Q: The target is an Asp23/Gls24 family envelope stress response protein from Streptomycetaceae: MSGDAQLHAAVLRAAAGAAKDTPGVAFLRPGLGELLRGTVTREAPAGRNGRVAGVRAERGPGPGQWRIRVHLAVRRGHRALDVTRAVRPRVMAAVQEALRTAGEAATTVAVSVTVTDIT

The starting design is a 73-residue minibinder: GWLVVVELSDKGEYLNIYPLDNPGNPRELPAYYEGKSFNDMSFDDLKDALRKNFPELSDSDIEEIAEKIEKFQ

Predicted starting complex, target first:
Amino acid sequence: MSGDAQLHAAVLRAAAGAAKDTPGVAFLRPGLGELLRGTVTREAPAGRNGRVAGVRAERGPGPGQWRIRVHLAVRRGHRALDVTRAVRPRVMAAVQEALRTAGEAATTVAVSVTVTDIT
Amino acid sequence: GWLVVVELSDKGEYLNIYPLDNPGNPRELPAYYEGKSFNDMSFDDLKDALRKNFPELSDSDIEEIAEKIEKFQ
Repeated sequence: MSGDAQLHAAVLRAAAGAAKDTPGVAFLRPGLGELLRGTVTREAPAGRNGRVAGVRAERGPGPGQWRIRVHLAVRRGHRALDVTRAVRPRVMAAVQEALRTAGEAATTVAVSVTVTDIT
Repeated sequence: GWLVVVELSDKGEYLNIYPLDNPGNPRELPAYYEGKSFNDMSFDDLKDALRKNFPELSDSDIEEIAEKIEKFQ
């Protein structure tokens, strides 16, 4: 668990960096999608140290499994589908590299990207 | 009112459509409908797809949602 907290923070930073670097991404959106879901059915528990706006990372049920959720706004002049298709593999690759650097073998990284608006 | 978002995951590419007065009950529409991406659908095509998938929605709801989908095009 304690080693997981350090790893979790590294995964969040890698995901956020890759998303922010993708052409067409205006910014990550802190909490808007989560606020809507939390208002209706559930709220995510208070996060761990190292939370990054617009990114959540969770361990999957099996060894080496990770689930990443990214919420972002897309720049005007870009299509939402094009940006999501570009962001997802970059986030996946960045998180896989962070896990490899931390010594994790045989990882599976699932990435969900949500565009909430065009800005 | 309505909130429309675009989502890509292992499940695929979807439009998620949240009623603001009841956001725990969203609707999903695949980003591809009958072989056509929503990026390439006319306003009338968008409305037709919404009517077919969500027959309970009023005409004014359909118009608002279609307008919001167009913003992502």

Where do they meet?

A: The binder's first strand pairs with the target's strand at Val113 and Val115. Beside it, a target helix presents Ala80, Leu81, Thr84, Arg85 and Arg88, with Arg79 just before it and Leu36 on another helix. All structures and effects here are computed, by comparing predicted interfaces, and none is measured.

Q: What does the first step, E7Y/S9T, do?

A: It is expected to reduce affinity, so the starting design remains the incumbent. On the binder's first strand, Glu7 hydrogen-bonds to target Ser112, whereas Tyr7 only rests against it. Thr9 packs as Ser9 does, but binder Asp10 loses its salt bridge to target Arg88.

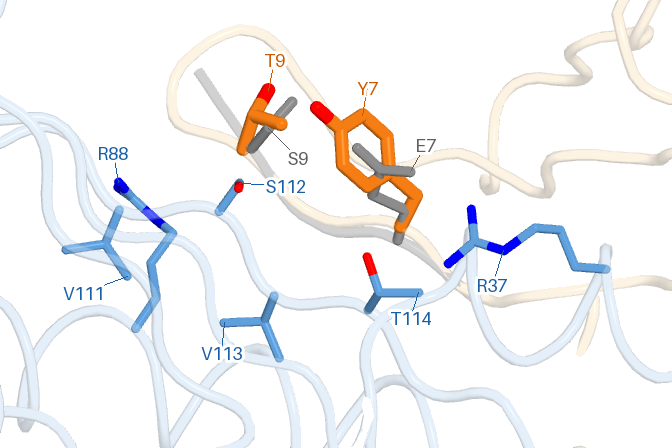
E7Y/S9T near target Ser112 and Arg88, with old side chains gray, new ones orange and target residues blue. Throughout, dashed lines are the polar contacts of just the one model drawn; the discussion ignores those that don't recur across predictions.

Q: And D10K/K71L?

A: Reduced affinity is expected. The binder's loop trades Asp10's salt bridge for a lysine that only grazes target Arg88, plausibly a poor charge match. Binder Glu7 also loses its hydrogen bond, while position 71 stays marginal to target Ile118.

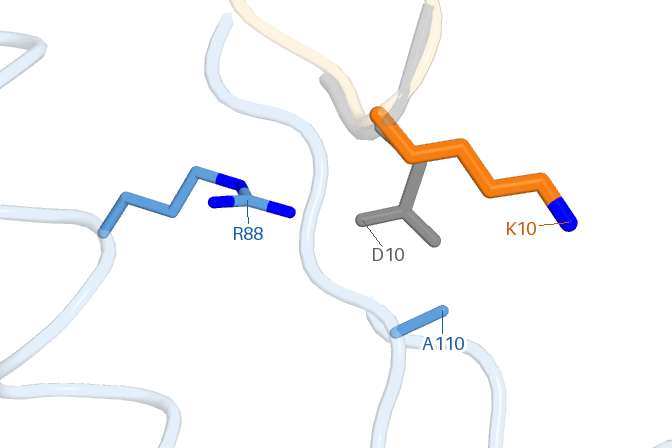
D10K beside target Arg88 and Ala110.

Q: What about E7D/Q73D?

A: This pair is expected to reduce affinity too. Binder Asp7 hydrogen-bonds to target Thr114 instead of Ser112, the terminal Asp73 forms a salt bridge with target Arg79, and binder Phe72 gains a backbone hydrogen bond to target Ala80. These contacts don't explain the decline.

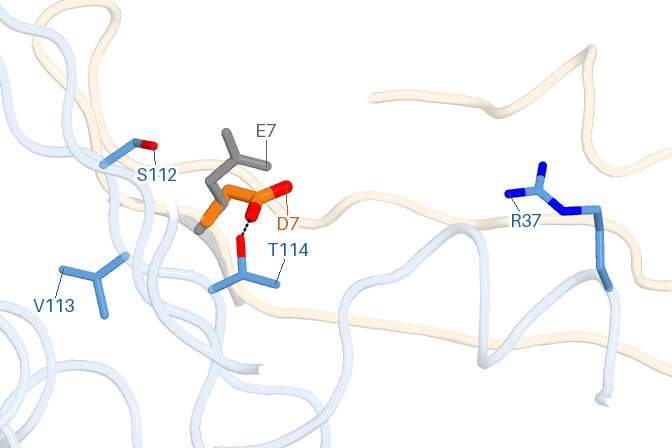
E7D beside target Ser112 and Thr114.

Q: How does L3Y/P23Y fare?

A: It is expected to reduce affinity sharply. The binder's strand residue Leu3 and loop residue Pro23 both lie against target Leu36; with tyrosines there, the binder cannot be placed reliably. The rings may be too bulky.

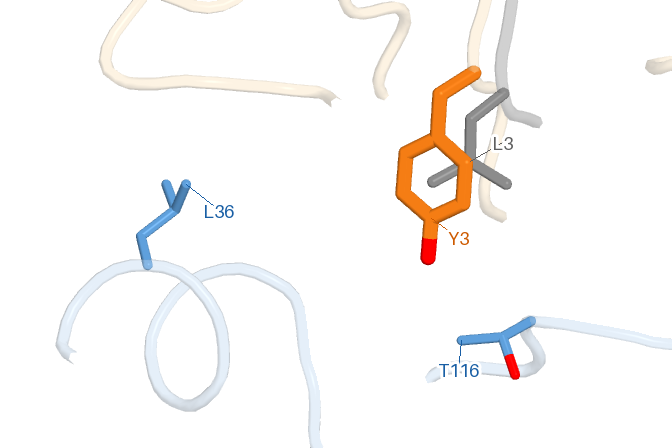
L3Y near target Leu36 and Thr116.

Q: What comes of L8M/F38M?

A: Predicted affinity is essentially unchanged, and the incumbent stays. Binder Met8 sits against target Thr84, Arg85 and Arg88 as leucine does, and Met38 keeps its loop's contact with target Leu81. Methionine seems an adequate hydrophobic substitute at both.

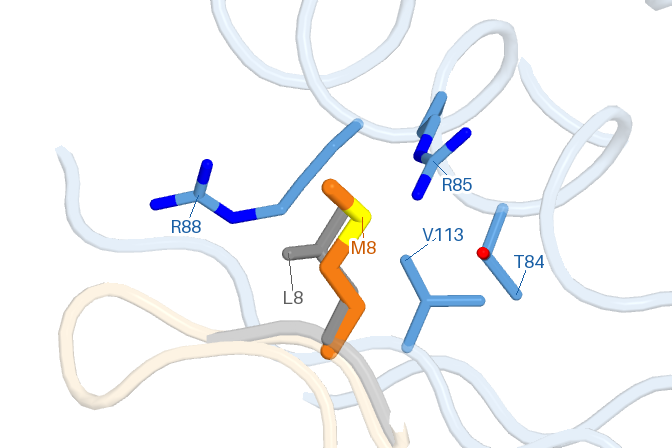
L8M among target Thr84, Arg85 and Arg88.

Q: And E7H/F72W?

A: A large reduction in affinity is expected. Binder His7 shifts its hydrogen bond to target Thr114. In the binder's second helix, Trp72 covers the same target patch as Phe72: Ala80 and Val115 through Ile118. The contacts leave so large a drop unexplained.

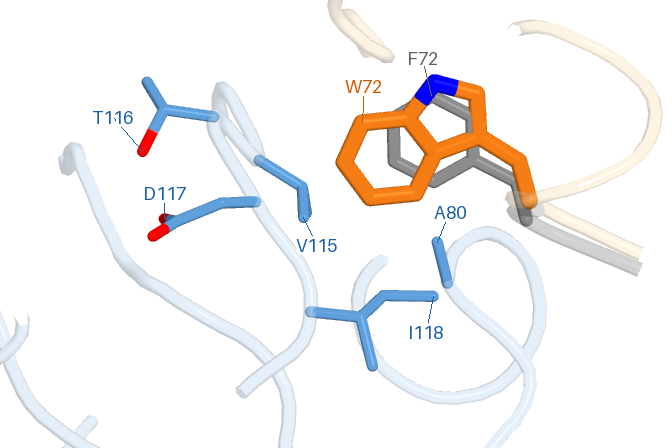
F72W against target Ala80, Val115 and Ile118.

Q: What happens with E7S/F72S?

A: Affinity is expected to fall steeply, and no dependable arrangement of the complex emerges. Serine probably cannot cover the target patch under the binder's Phe72 ring, though Glu7 changes too.

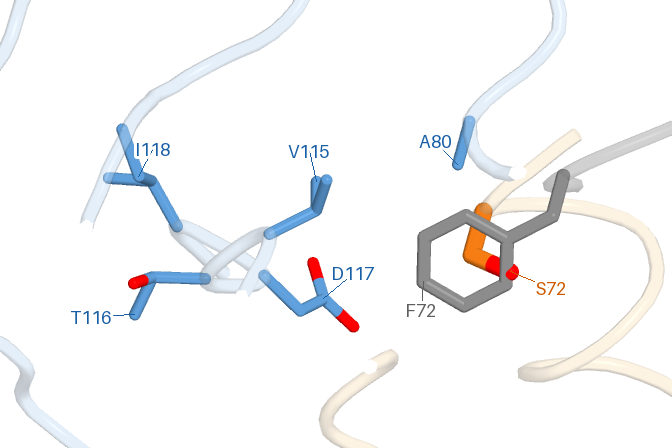
F72S near target Ala80, Val115 and Ile118.

Q: And E13R/F72S?

A: This is also expected to reduce affinity greatly, with the binder's placement uncertain. Besides the ring at 72, it removes Glu13, on the binder's second strand, which touches target Leu81 and forms a salt bridge with target Arg85. Arginine there could repel that partner.

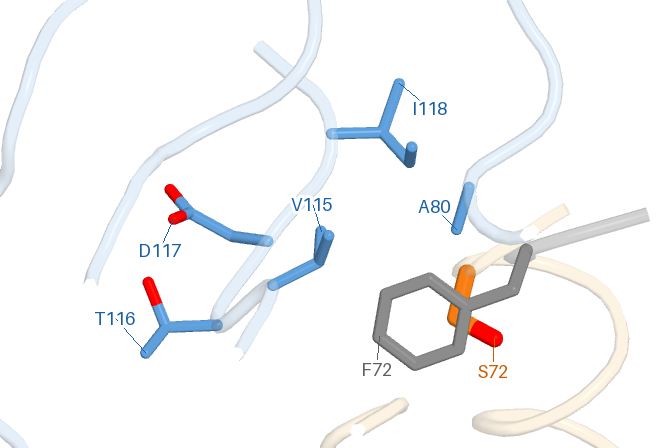
F72S overlaid on the incumbent's pose, near target Ala80, Val115 and Ile118.

Q: What does L3F/E13R do?

A: Much lower affinity is expected. Binder Phe3 retains the contact with target Leu36, and Arg13 still touches target Leu81, but a positive charge now sits close to target Arg85. Repulsion replacing a salt bridge is a likely cause, although bulk at binder position 3 may contribute.

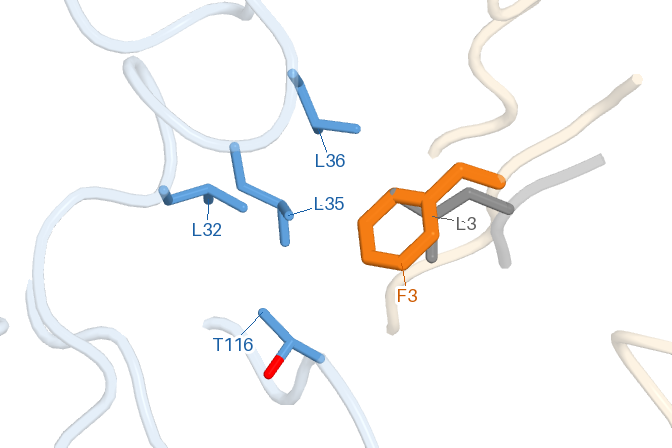
L3F near target Leu32, Leu35 and Leu36.

Q: How about E7S/K71M?

A: Expected affinity holds about level, so neither edit is kept. Binder Ser7 hydrogen-bonds to target Thr114 in place of Ser112, and Met71, like lysine, only brushes target Ile118. This suggests F72S is the main liability in E7S/F72S.

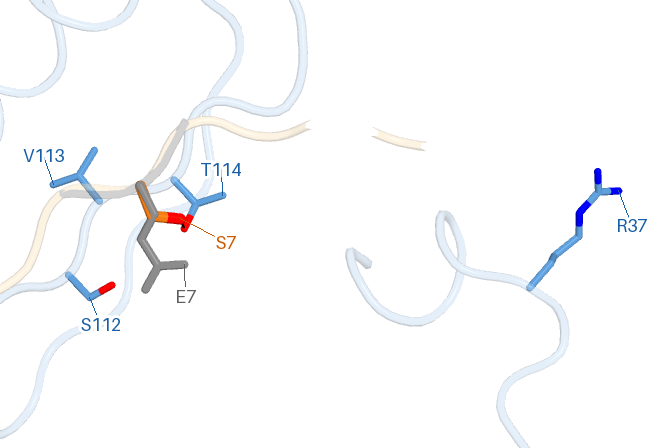
E7S beside target Ser112 and Thr114.

Q: And E13Y/F72V?

A: The pair is expected to reduce affinity severely, and the prediction settles on no trustworthy complex. Binder Tyr13 lacks the charge to pair with target Arg85, and Val72 has less reach than phenylalanine. Either could matter.

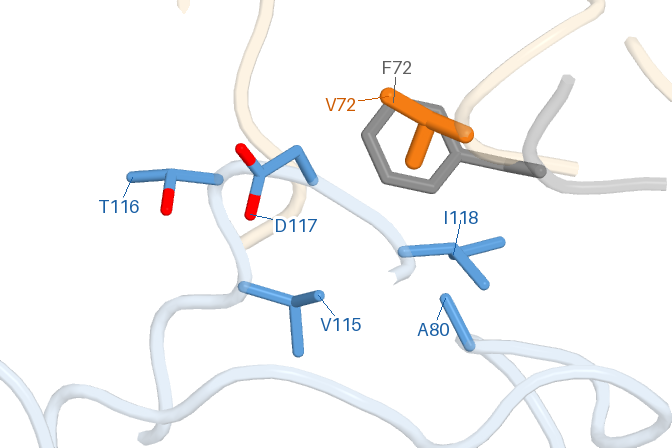
F72V near target Ala80, Val115 and Ile118.

Q: What follows from E7W/G24I?

A: A steep loss of affinity is expected, with the docking too uncertain to read new contacts. Tryptophan may crowd the paired strands. Binder Gly24 has no consistent target contact, but a branched isoleucine might strain its loop.

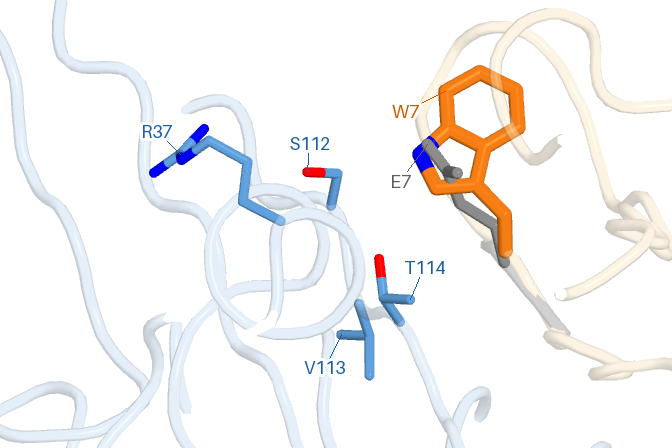
E7W near target Arg37, Ser112 and Thr114.

Q: What about E7Q/L8D?

A: This step is expected to enhance affinity, and it becomes the incumbent. Binder Gln7 hydrogen-bonds to target Thr114 rather than Ser112. Binder Asp8 gives up leucine's packing against target Arg85 but keeps the backbone bond to Val113, adding a hydrogen bond to Thr84 and a salt bridge to Arg88. An acid plausibly suits these polar, positive neighbours. Other residues at binder position 7 reach target Thr114 without an overall gain, which points toward Asp8, though neither edit is isolated.

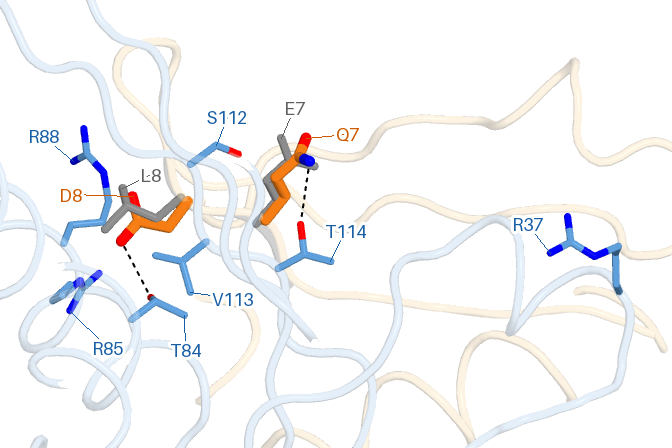
E7Q/L8D among target Thr84, Arg88 and Thr114.

Q: And G24D/S37Y on that design?

A: Enhanced affinity is expected, and both loop edits join the incumbent. Binder Asp24, like glycine, makes no lasting target contact. Tyr37 skims target Leu81 and Arg85, where serine skims only Leu81, and binder Tyr32 loses its hydrogen bond to Arg85. The contacts offer no clear reason for the gain.

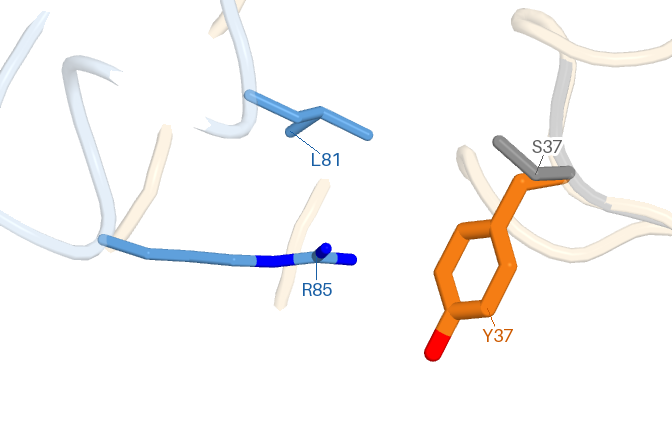
S37Y beside target Leu81 and Arg85.

Q: How does D8L/E13P do?

A: It is expected to reduce affinity substantially. Restoring binder Leu8 removes the polar links to target Thr84 and Arg88, while Pro13 forfeits the salt bridge to target Arg85 and may distort its own strand. Binder Val6 and Phe38 also let go of target Leu81. Closer contact from binder Tyr37 to target Leu81 and Arg85 apparently cannot compensate.

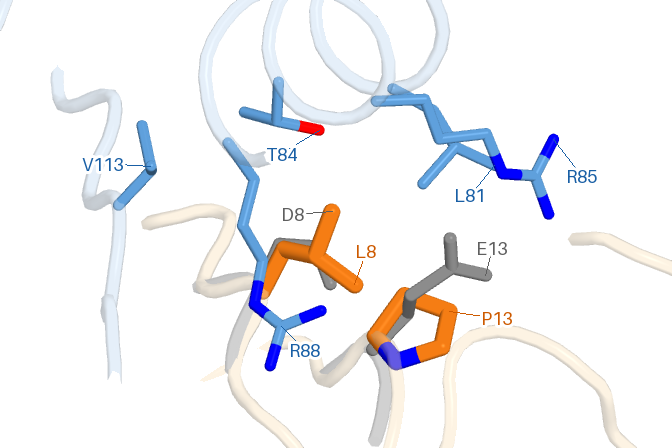
D8L/E13P near target Leu81, Thr84, Arg85 and Arg88.

Q: And S9N/F72H?

A: Expected affinity drops far below the incumbent's. Binder Asn9 still lies against target Ser112. His72 keeps the incumbent's backbone bond to target Ala80, but its packing shrinks to Val115 alone. A more polar ring may suit this partly hydrophobic patch poorly.

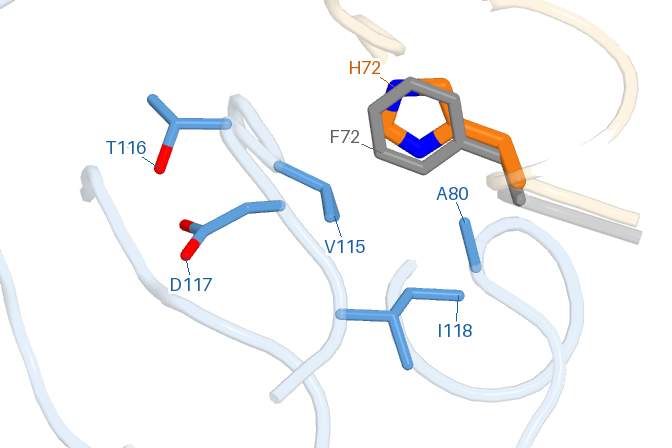
F72H near target Ala80, Val115 and Ile118.

Q: What does N39D/F72L do?

A: It is expected to enhance affinity, giving a new incumbent. In a binder loop, Asp39 keeps asparagine's packing against target Arg79 and adds a salt bridge. Binder Leu72 packs only against target Asp117, and both it and binder Val6 lose their hold on target Ala80, while binder Tyr37 settles against target Leu81. The new charge pair may outweigh the lost packing, but the two edits cannot be separated.

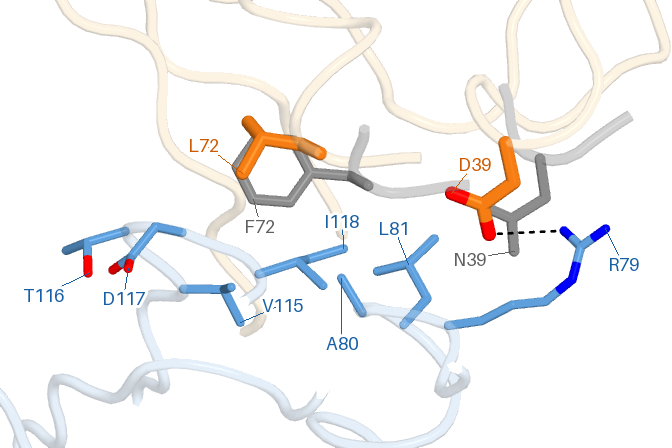
N39D/F72L near target Arg79, Ala80 and Asp117.

Q: Which design is best overall?

A: The one carrying E7Q/L8D/G24D/S37Y/N39D/F72L, which together are expected to enhance affinity greatly over the start: GWLVVVQDSDKGEYLNIYPLDNPDNPRELPAYYEGKYFDDMSFDDLKDALRKNFPELSDSDIEEIAEKIEKLQ

Its interface is predicted with confidence. It also shows binder Tyr18 against target Leu32 and Leu36, binder Tyr37 hydrogen-bonded to target Arg85, and binder Asp40 paired with target Arg79.

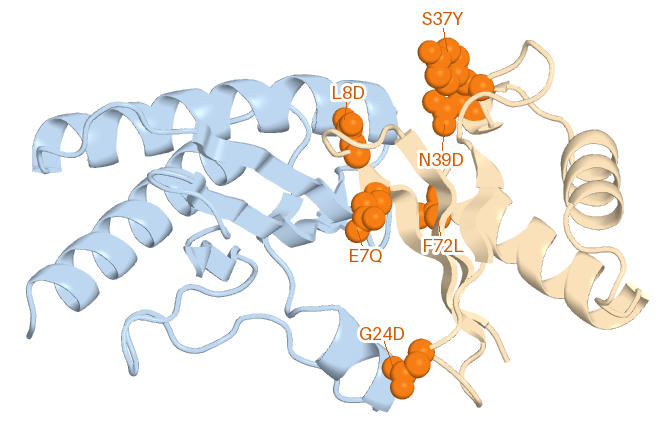
The final complex, with the target pale blue, the binder pale orange and side chains that differ from the start as orange spheres.

Q: So what does this target want from a binder?

A: The predictions favor a paired strand supported by acids facing the target's arginines. Binder positions 6 and 8 supply backbone bonds to target Val115 and Val113. Binder Asp8 and Asp10 meet target Arg88, Glu13 meets target Arg85, and Asp39 and Asp40 meet target Arg79. Hydrophobic and aromatic side chains complete the interface: binder Val6, Tyr37 and Phe38 around target Leu81, and binder Leu3, Tyr18 and Pro23 around target Leu36.

On the binder, they also favor a neutral hydrogen-bonding residue such as glutamine at 7, and leucine or phenylalanine at 72. They disfavor positive charge at 10 or 13, other losses of Glu13, aromatic rings at 3, 7 or 23, and small, polar or oversized residues at 72. Since the edits come in pairs, each single-position preference remains an inference.